The surface this binder covers is a patchwork. Parts of helices, strands and loops meet there, and greasy side chains lie close to histidines, acids and an arginine. The target is Protein ElaA, from bacteria, and the binder is a 64-residue miniprotein that meets it with the strands of a small sheet and with the loop at its C-terminal end.

Target, Protein ElaA: MNWSLKPWSELSTDELYELLALRAEVFVVEQTCPFQDLDGLDRQEGVWHLLGWQEGKLAAYARLMAPGISDEQGSAIGRVVTSPARRGAGLGHQLLEEAVRHCRARWPDHSIWLGAQAHLQGFYGQHGFVTEGEGYIEDDIPHIGMRRG

Starting binder: KIVVIRYENTYYIYFLYNGKFREIQLPANDDEASERRLEEEVERIIRLLGDDDVKYYYGRDYFI

Modelled complex:
Amino acid sequence: MNWSLKPWSELSTDELYELLALRAEVFVVEQTCPFQDLDGLDRQEGVWHLLGWQEGKLAAYARLMAPGISDEQGSAIGRVVTSPARRGAGLGHQLLEEAVRHCRARWPDHSIWLGAQAHLQGFYGQHGFVTEGEGYIEDDIPHIGMRRG
Amino acid sequence: KIVVIRYENTYYIYFLYNGKFREIQLPANDDEASERRLEEEVERIIRLLGDDDVKYYYGRDYFI
């Protein structure tokens, strides 16, 4: 796995196309959930794109956001996704480890927040995230906030 | 609204009751007993809520 972390201004058009295609394939097509994935945050200052490449193909992606963008207190990890074609062998764990490492390095004095799909609480829990607040159902998918130090 | 997600060997049932988020987990063993238990529990929740809006999903390992 070859990892890169880039802001909007440093993404090539090919990198941008690949990450958006992966997000659409998983969050819209695979999950069959019609929602506006392009939410206006991808181009904002303080937003970073974590790309995981396997044999020249995008295999994993997450979006990392500075404190105050998605969560008032902490940095945020969102759009956590692995390629259906390359999924497995702990790729999701590697992605989350990289995401957490980068958030801690870039914003060391802040906690890390994410809005988890509720059935994946165990997965995030293995990485030190603890549930925070009440769960909710958004776009027919149950969610709950989670935080780690 | 009631959301049922099958992920790995577990049915997860999510709903709001009196403003509280609720989760019920049931075994998903690919047999008639598991399916009957799911149907019974969902029916109980429908009666509890007075709401038969149920959505079913297969939870995938989208992230692992």
């Amino acid at each position: 796995m070859n990892w890169s972390l880039k802001p909007w201004s440093e993404l090539s058009t090919d990198e941008l196309y690949e990450l958006l295609a992966l997000r659409a394939e998983v969050f819209v097509v695979e999950q069959t959930c019609p929602f506006q994935d392009l939410d206006g945050l991808d181009r904002q200052e303080g937003v970073w794109h974590l790309l995981g490449w396997q044999e020249g193909k995008l295999a994993a992606y997450a979006r990392l956001m500075a404190p105050g963008i998605s969560d008032e207190q902490g940095s945020a990890i969102g759009r956590v996704v692995t390629s259906p074609a390359r999924r497995g062998a702990g790729l999701g764990h590697q992605l989350l480890e990289e995401a957490v490492r980068h958030c801690r390095a870039r914003w060391p004095d802040h906690s890390i927040w994410l809005g988890a799909q509720a059935h994946l609480q165990g997965f995030y829990g293995q990485h030190g995230f603890v549930t925070e607040g009440e769960g909710y159902i958004e776009d027919d998918i149950p969610h709950i906030g989670m935080r780690r130090g | 609204k009631i959301v049922v997600i099958r992920y790995e060997n577990t049915y997860y049932i999510y709903f709001l009751y009196n403003g509280k988020f609720r989760e019920i987990q049931l075994p998903a063993n690919d047999d008639e007993a598991s399916e009957r238990r799911l149907e019974e529990e969902v029916e109980r929740i429908i009666r509890l809520l007075g709401d038969d809006d149920v959505k079913y999903y297969y939870g995938r390992d989208y992230f692992i």

Every structure and every effect on binding described here is computed, not measured. The starting binder is the first working design. A variant that is predicted to improve on it takes its place.

Please excuse the basic question, but what does K1P do to affinity for the target? K1 sits in the loop at the start of the binder, where it packs against the target's D140 and forms a salt bridge with it.

Prediction: Leaves it about where it was, so K1 stays in the working design. P1 only grazes the target's I137 and D140. Proline has no charge to offer the acid, so the original salt bridge probably adds little here.

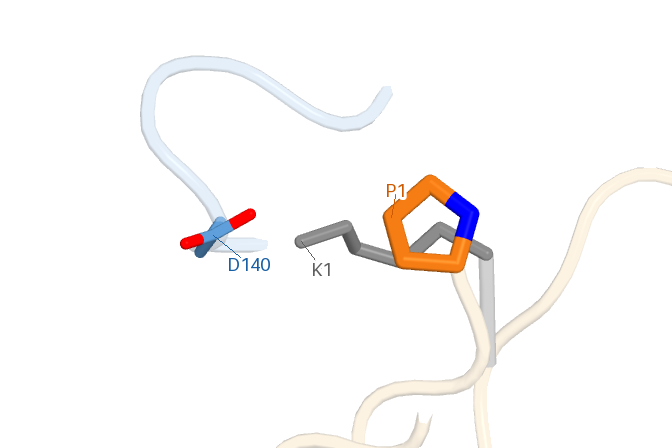
Close-up of K1P near the target's D140, with the old side chain in gray, the new one in orange and the target's residues in blue. The close-ups each come from a single predicted structure, whose polar contacts are dashed; a bond that most other predictions lack is treated as absent in the text.

Suppose F21Y and R60M were introduced into the binder together. What would happen to its binding? F21, on strand 3, packs against the target's A118, E134, G135, Y136 and P142, and its backbone hydrogen-bonds to E134. R60, in a loop, lightly touches the target's E30 and H119.

Prediction: It would probably weaken, and severely; the working design is unchanged. The model no longer places either new side chain with confidence, so there are no contacts to explain the loss, and the pair alone cannot say which change matters.

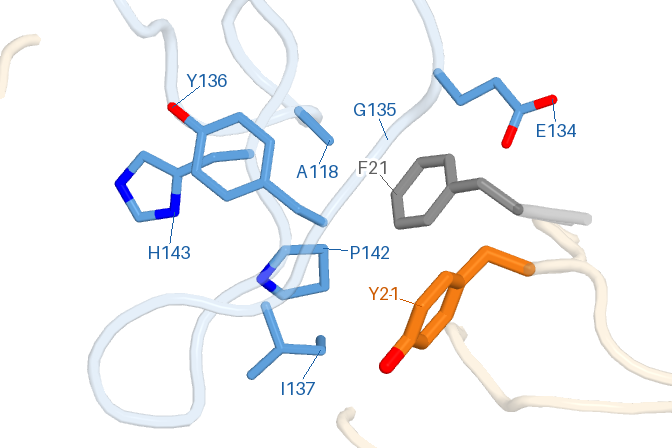
Close-up of F21Y with the target's A118, E134, G135, Y136, I137, P142 and H143.

With K1R, V3R and I64Y, is binding to the target tightened or loosened? K1 has its salt bridge to the target's D140. V3, on strand 1, packs on the target's I137 and P142, and I64, in the final loop, packs on its G92 and F123.

Prediction: Loosened, by a wide margin, and none of the changes is kept. R1 and R3 both form salt bridges with the target's D140, and R3 also hydrogen-bonds to that residue's backbone, but contact with I137 is lost. Y64 gives up G92 and F123 for a backbone hydrogen bond to the target's G88. One reading is that the arginines crowd positive charge around a single acid, though the three changes cannot be separated.

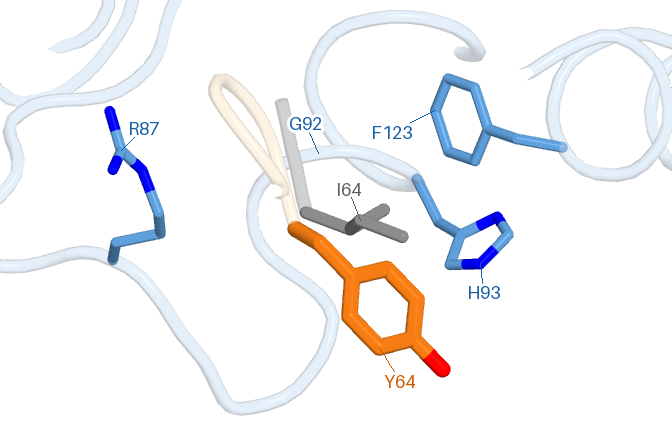
Close-up of I64Y with the target's R87, G92, H93 and F123.

Suppose someone swapped in Y14S, K55Y and F63H. Would that be an upgrade for binding? Y14, on strand 2, packs on the target's A118 and P142, and its side chain hydrogen-bonds to the backbone of H119. K55, on strand 4, makes a salt bridge with the target's D140. F63, in the final loop, packs on its F27, Q117 and L120.

Prediction: No, a steep downgrade, and the working design stands. The new side chains have no reliable modelled position. Serine is much smaller than tyrosine, and tyrosine lacks lysine's charge, so lost packing and a lost salt bridge are plausible causes, in unknown shares.

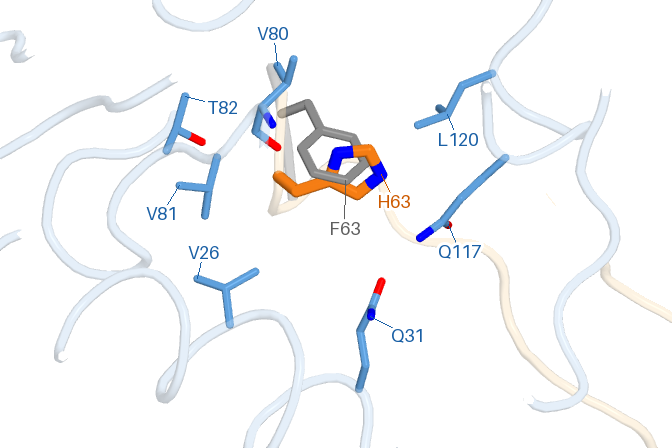
Close-up of F63H with the target's V26, Q31, V80, V81, T82, Q117 and L120.

Explain whether the V3L, I5H, D61E variant gains or loses affinity for the target compared with the working design. V3 packs on the target's I137 and P142. Its strand 1 neighbor I5 packs on the target's H119 and P142. D61, in the final loop, has a backbone hydrogen bond to the target's R87.

Prediction: It loses affinity, heavily, and is set aside. Again the model settles on no trustworthy placement. I5H puts a polar ring where a greasy side chain packed, which may contribute, but nothing here isolates it.

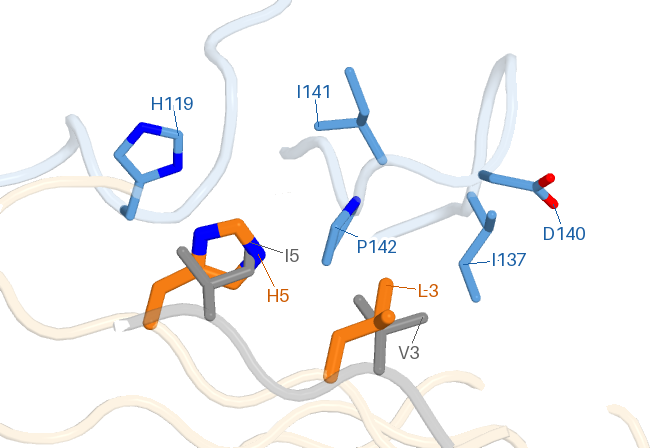
Close-up of V3L and I5H with the target's H119, I137, D140, I141 and P142.

What does F21Y do to affinity when it is the only change? F21 still packs among the target's A118, E134, G135, Y136 and P142, with its backbone bonded to E134.

Prediction: Reduces it, sharply, so F21 remains. This single change is enough for a large predicted loss, though what R60M does by itself stays unknown. Y21 has no dependable pose; a likely reason is that the added hydroxyl, both bulky and polar, fits poorly where a plain ring packed.

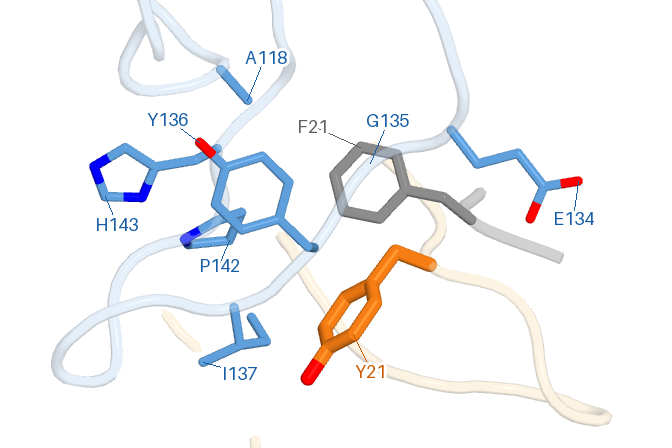
Close-up of F21Y alone, with the target's A118, E134, G135, Y136, I137, P142 and H143.

Suppose Y57K and F63A were introduced into the binder. What would happen to its binding? Y57, on strand 4, packs on the target's D140 and its side chain hydrogen-bonds to that residue's backbone. F63 packs on the target's F27, Q117 and L120.

Prediction: It would likely improve, and both changes enter the working design. K57 still packs on the target's D140 but loses the hydrogen bond, while A63 only brushes F27, V80, R87 and Q117. The contacts shrink, so they do not explain the gain, and the two changes share the credit.

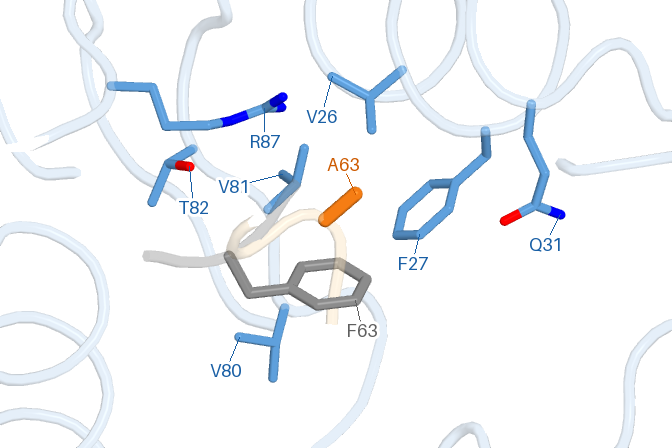
Close-up of F63A with the target's V26, F27, Q31, V80, V81, T82 and R87.

With K20R, R60K and A63K, is binding to the target tightened or loosened? K20, on strand 3, lightly touches the target's E134. R60 now packs on its Q31, and A63 only brushes the target.

Prediction: Seemingly neither, and the working design is kept as it was. R20 gains a salt bridge with the target's E134, K60 holds no steady contact, and K63 packs on R87. Lysine and arginine are both positive, so that last meeting may offset what R20 gains.

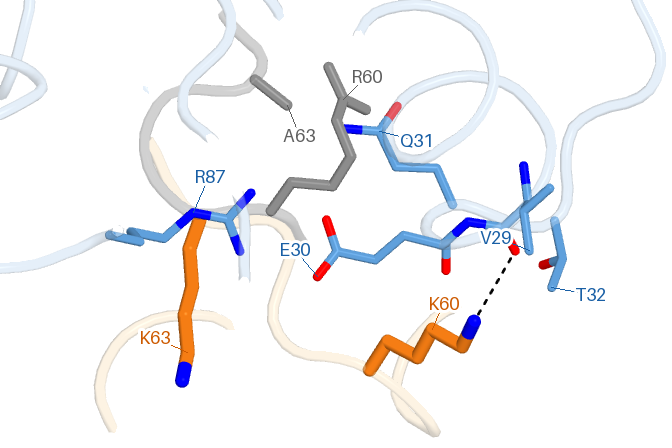
Close-up of A63K and R60K, with the old binder laid onto the new pose, and the target's V29, E30, Q31, T32 and R87.

Suppose someone swapped in I5T and Y7F. Would that be an upgrade for binding? I5 packs on the target's H119 and P142; Y7, also on strand 1, packs on its H119 and L120.

Prediction: No, a marked downgrade, and neither change is kept. F7 keeps its contacts and adds the target's F123, and new hydrogen bonds appear from K57 to the backbone of T32 and between the backbones of A63 and the target's T82. T5, however, loses P142. Threonine is more polar than isoleucine, which may hurt in a greasy spot, but Y7F cannot be cleared.

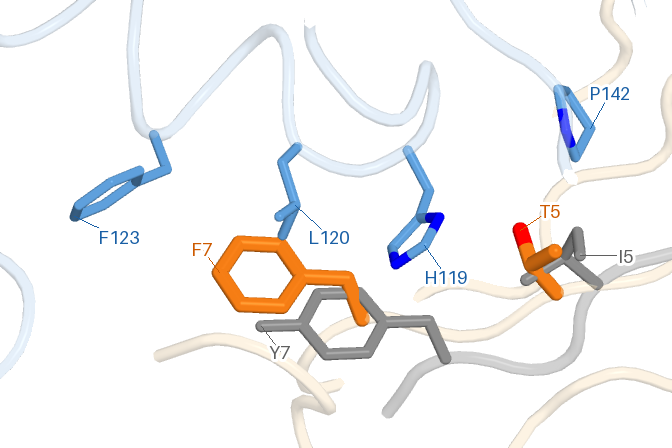
Close-up of Y7F and I5T with the target's H119, L120, F123 and P142.

Explain whether the V3Y, K57L, G59M variant gains or loses affinity for the target compared with the working design. V3 packs on the target's I137 and P142, K57 packs on its D140, and G59, on strand 4, barely reaches its H119.

Prediction: It gains affinity, and all three changes are carried forward. Y3 keeps its old packing and adds packing and a hydrogen bond to the target's D140. M59 packs on H119 and I141, while L57 only skims D140. K55 regains its salt bridge with D140, though F21 loses some packing. Larger side chains at 3 and 59 probably cover more surface, but the changes are not tested apart.

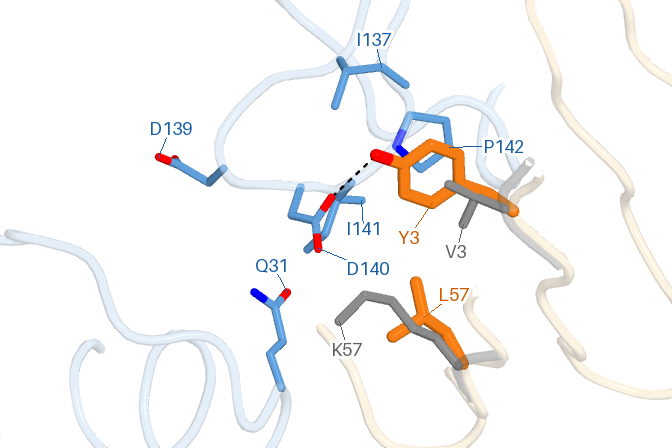
Close-up of V3Y and K57L with the target's Q31, I137, D139, D140, I141 and P142.

What does Y62L do to affinity for the target? Y62, in the final loop, has only light contact with the target's E30 and R87.

Prediction: Raises it, and L62 joins the working design. L62 packs on the target's V80, L120 and F123, and the neighboring D61 gains packing on V26 and side-chain hydrogen bonds to T82 and its backbone. As the only change, it earns the credit; a greasy side chain likely suits that greasy cluster.

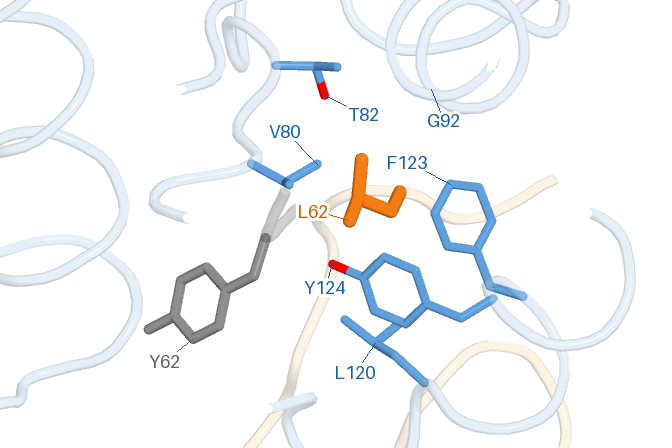
Close-up of Y62L, with the old binder laid onto the new pose, and the target's V80, T82, G92, L120, F123 and Y124.

Suppose R60V were introduced into the binder. What would happen to its binding? R60 lightly touches the target's E30 and R87.

Prediction: It would probably weaken, by a great deal, so R60 stays. V60 grazes the same residues, and A63 and I64 even gain packing, on the target's F27 and on its V80 and L114. But D61 loses its side-chain hydrogen bonds at T82, which may account for part of the drop.

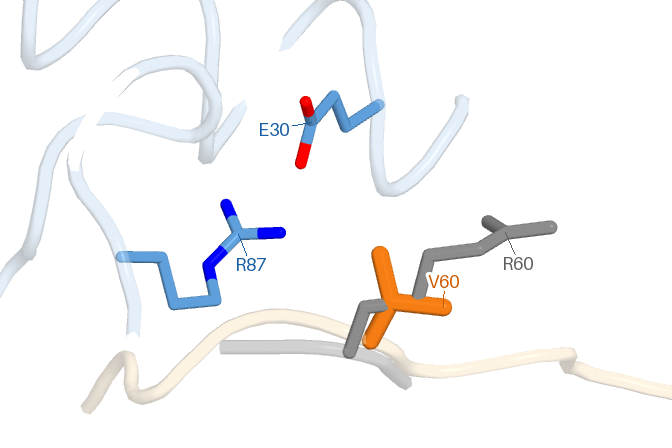
Close-up of R60V with the target's E30 and R87.

With Y3R, Y7S and F21Y, is binding to the target tightened or loosened? Y3 packs on the target's I137, D140 and P142 and hydrogen-bonds to D140. Y7 packs on its H119 and L120. F21 packs on its A118, G135 and P142, with a backbone hydrogen bond to E134.

Prediction: Loosened, and badly; the working design holds. No new side chain is placed with confidence. F21Y is costly by itself in the earlier design, so it may well drive this loss, leaving the other two unjudged.

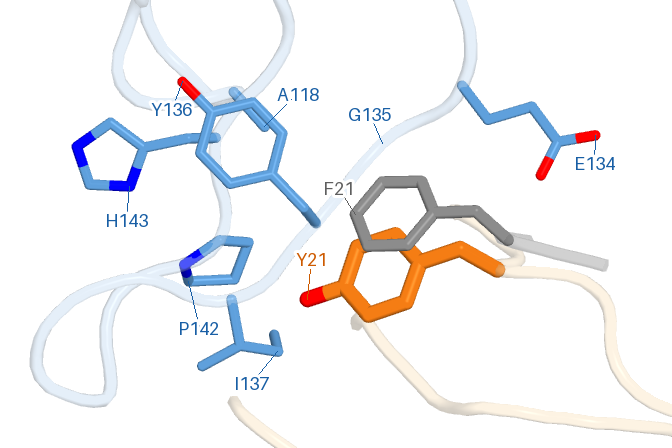
Close-up of F21Y with the target's A118, E134, G135, Y136, I137, P142 and H143.

Suppose someone swapped in I5F and D61E. Would that be an upgrade for binding? I5 packs on the target's H119 and P142. D61 packs on its V26, V81, T82 and R87, makes a salt bridge with R87, and hydrogen-bonds through its side chain to T82 and its backbone.

Prediction: No, a severe downgrade, and both changes are dropped. F5 keeps its contacts and adds the target's I141, but E61 holds nothing steadily and the whole pose shifts. Glutamate has the same charge as aspartate and is longer, so size may be the trouble at 61, although I5F could contribute.

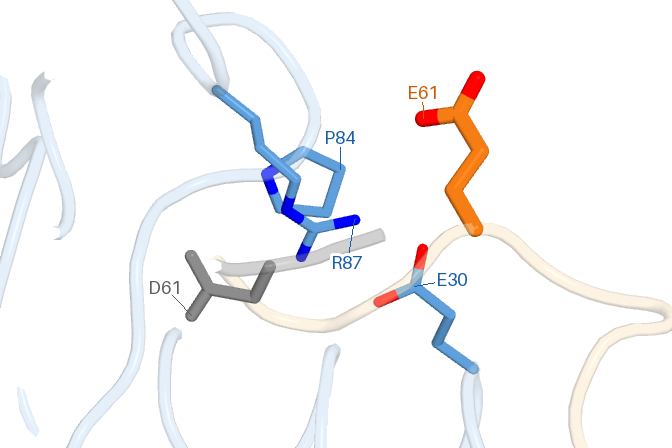
Close-up of D61E, with the old binder laid onto the new pose, and the target's E30, P84 and R87.

Explain whether the Y14F, K55Y variant gains or loses affinity for the target compared with the working design. Y14 packs on the target's A118 and P142, and its side chain hydrogen-bonds to the backbone of A118 and H119. K55 packs on its D140, with a salt bridge and a hydrogen bond to that residue's backbone.

Prediction: It loses affinity, by a large margin, and is not adopted. F14 still packs on the target's A118, H119 and P142 but has no hydroxyl for the hydrogen bonds. Y55 finds no steady contact. Lost polar and charged contacts fit the result, without showing which matters more.

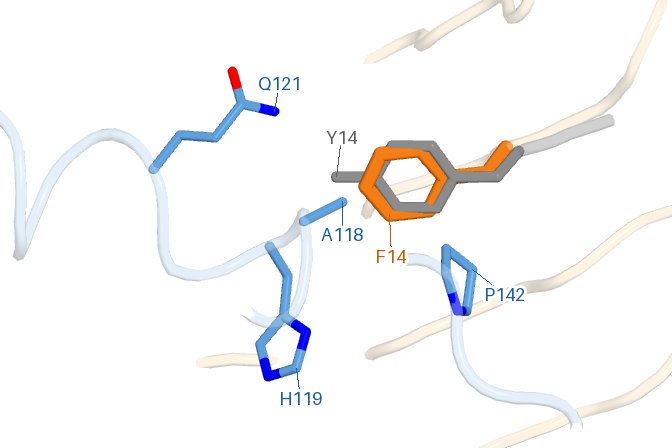
Close-up of Y14F with the target's A118, H119, Q121 and P142.

What does Y7K together with F21K do to affinity for the target? Y7 packs on the target's H119 and L120; F21 packs on its A118, G135 and P142, with its backbone bonded to E134.

Prediction: Reduces it, drastically, and the working design is unchanged. Neither lysine has a settled pose. Swapping two aromatic rings for charged chains probably costs packing, though the shares are unknown.

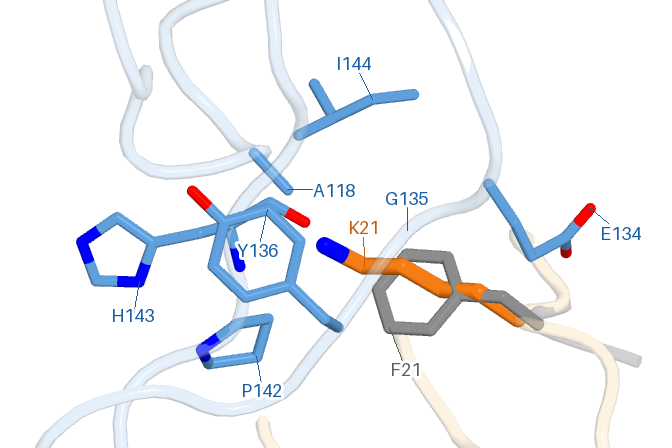
Close-up of F21K, with the variant laid onto the earlier design's pose, and the target's A118, E134, G135, Y136, P142, H143 and I144.

The overall best is therefore the working design that Y62L completes. It differs from the starting binder by V3Y, Y57L, G59M, Y62L and F63A, and is predicted to bind far better.

Final binder: KIYVIRYENTYYIYFLYNGKFREIQLPANDDEASERRLEEEVERIIRLLGDDDVKYLYMRDLAI

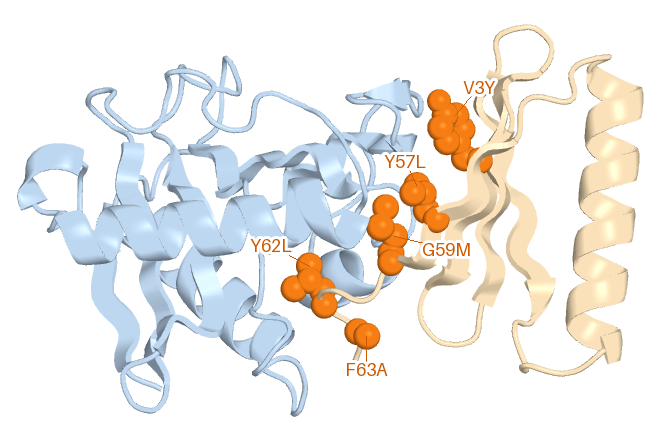
The whole final complex, with the target in pale blue, the binder in pale orange and the side chains that differ from the start as orange spheres.

What does this target want from a binder? The predictions favor an aromatic, greasy F21 against the target's A118, G135 and P142; tyrosine there is costly even alone. They favor a greasy side chain at 62, where leucine meets V80, L120 and F123 better than tyrosine does. R60 is worth keeping: valine alone is costly, while lysine passes in a variant that changes little overall.

Other lessons carry more doubt, because the changes came in groups. Around the target's D140, the modelled interface uses K55 for charge and Y3 for packing and a hydrogen bond; arginine at 3 appears only in losing variants. I5, Y7 and Y14 line the area around H119, and every replacement tried at them belongs to a losing group. D61 pairs with R87 and T82, and glutamate never appears there without a loss. M59 adds greasy cover, and a small A63 is accepted, but neither is tested alone. Position 1 looks forgiving, since proline changes little. The things to avoid are polar or charged replacements at the greasy contacts, and the assumption that a similar side chain, such as Y for F, will do the same job.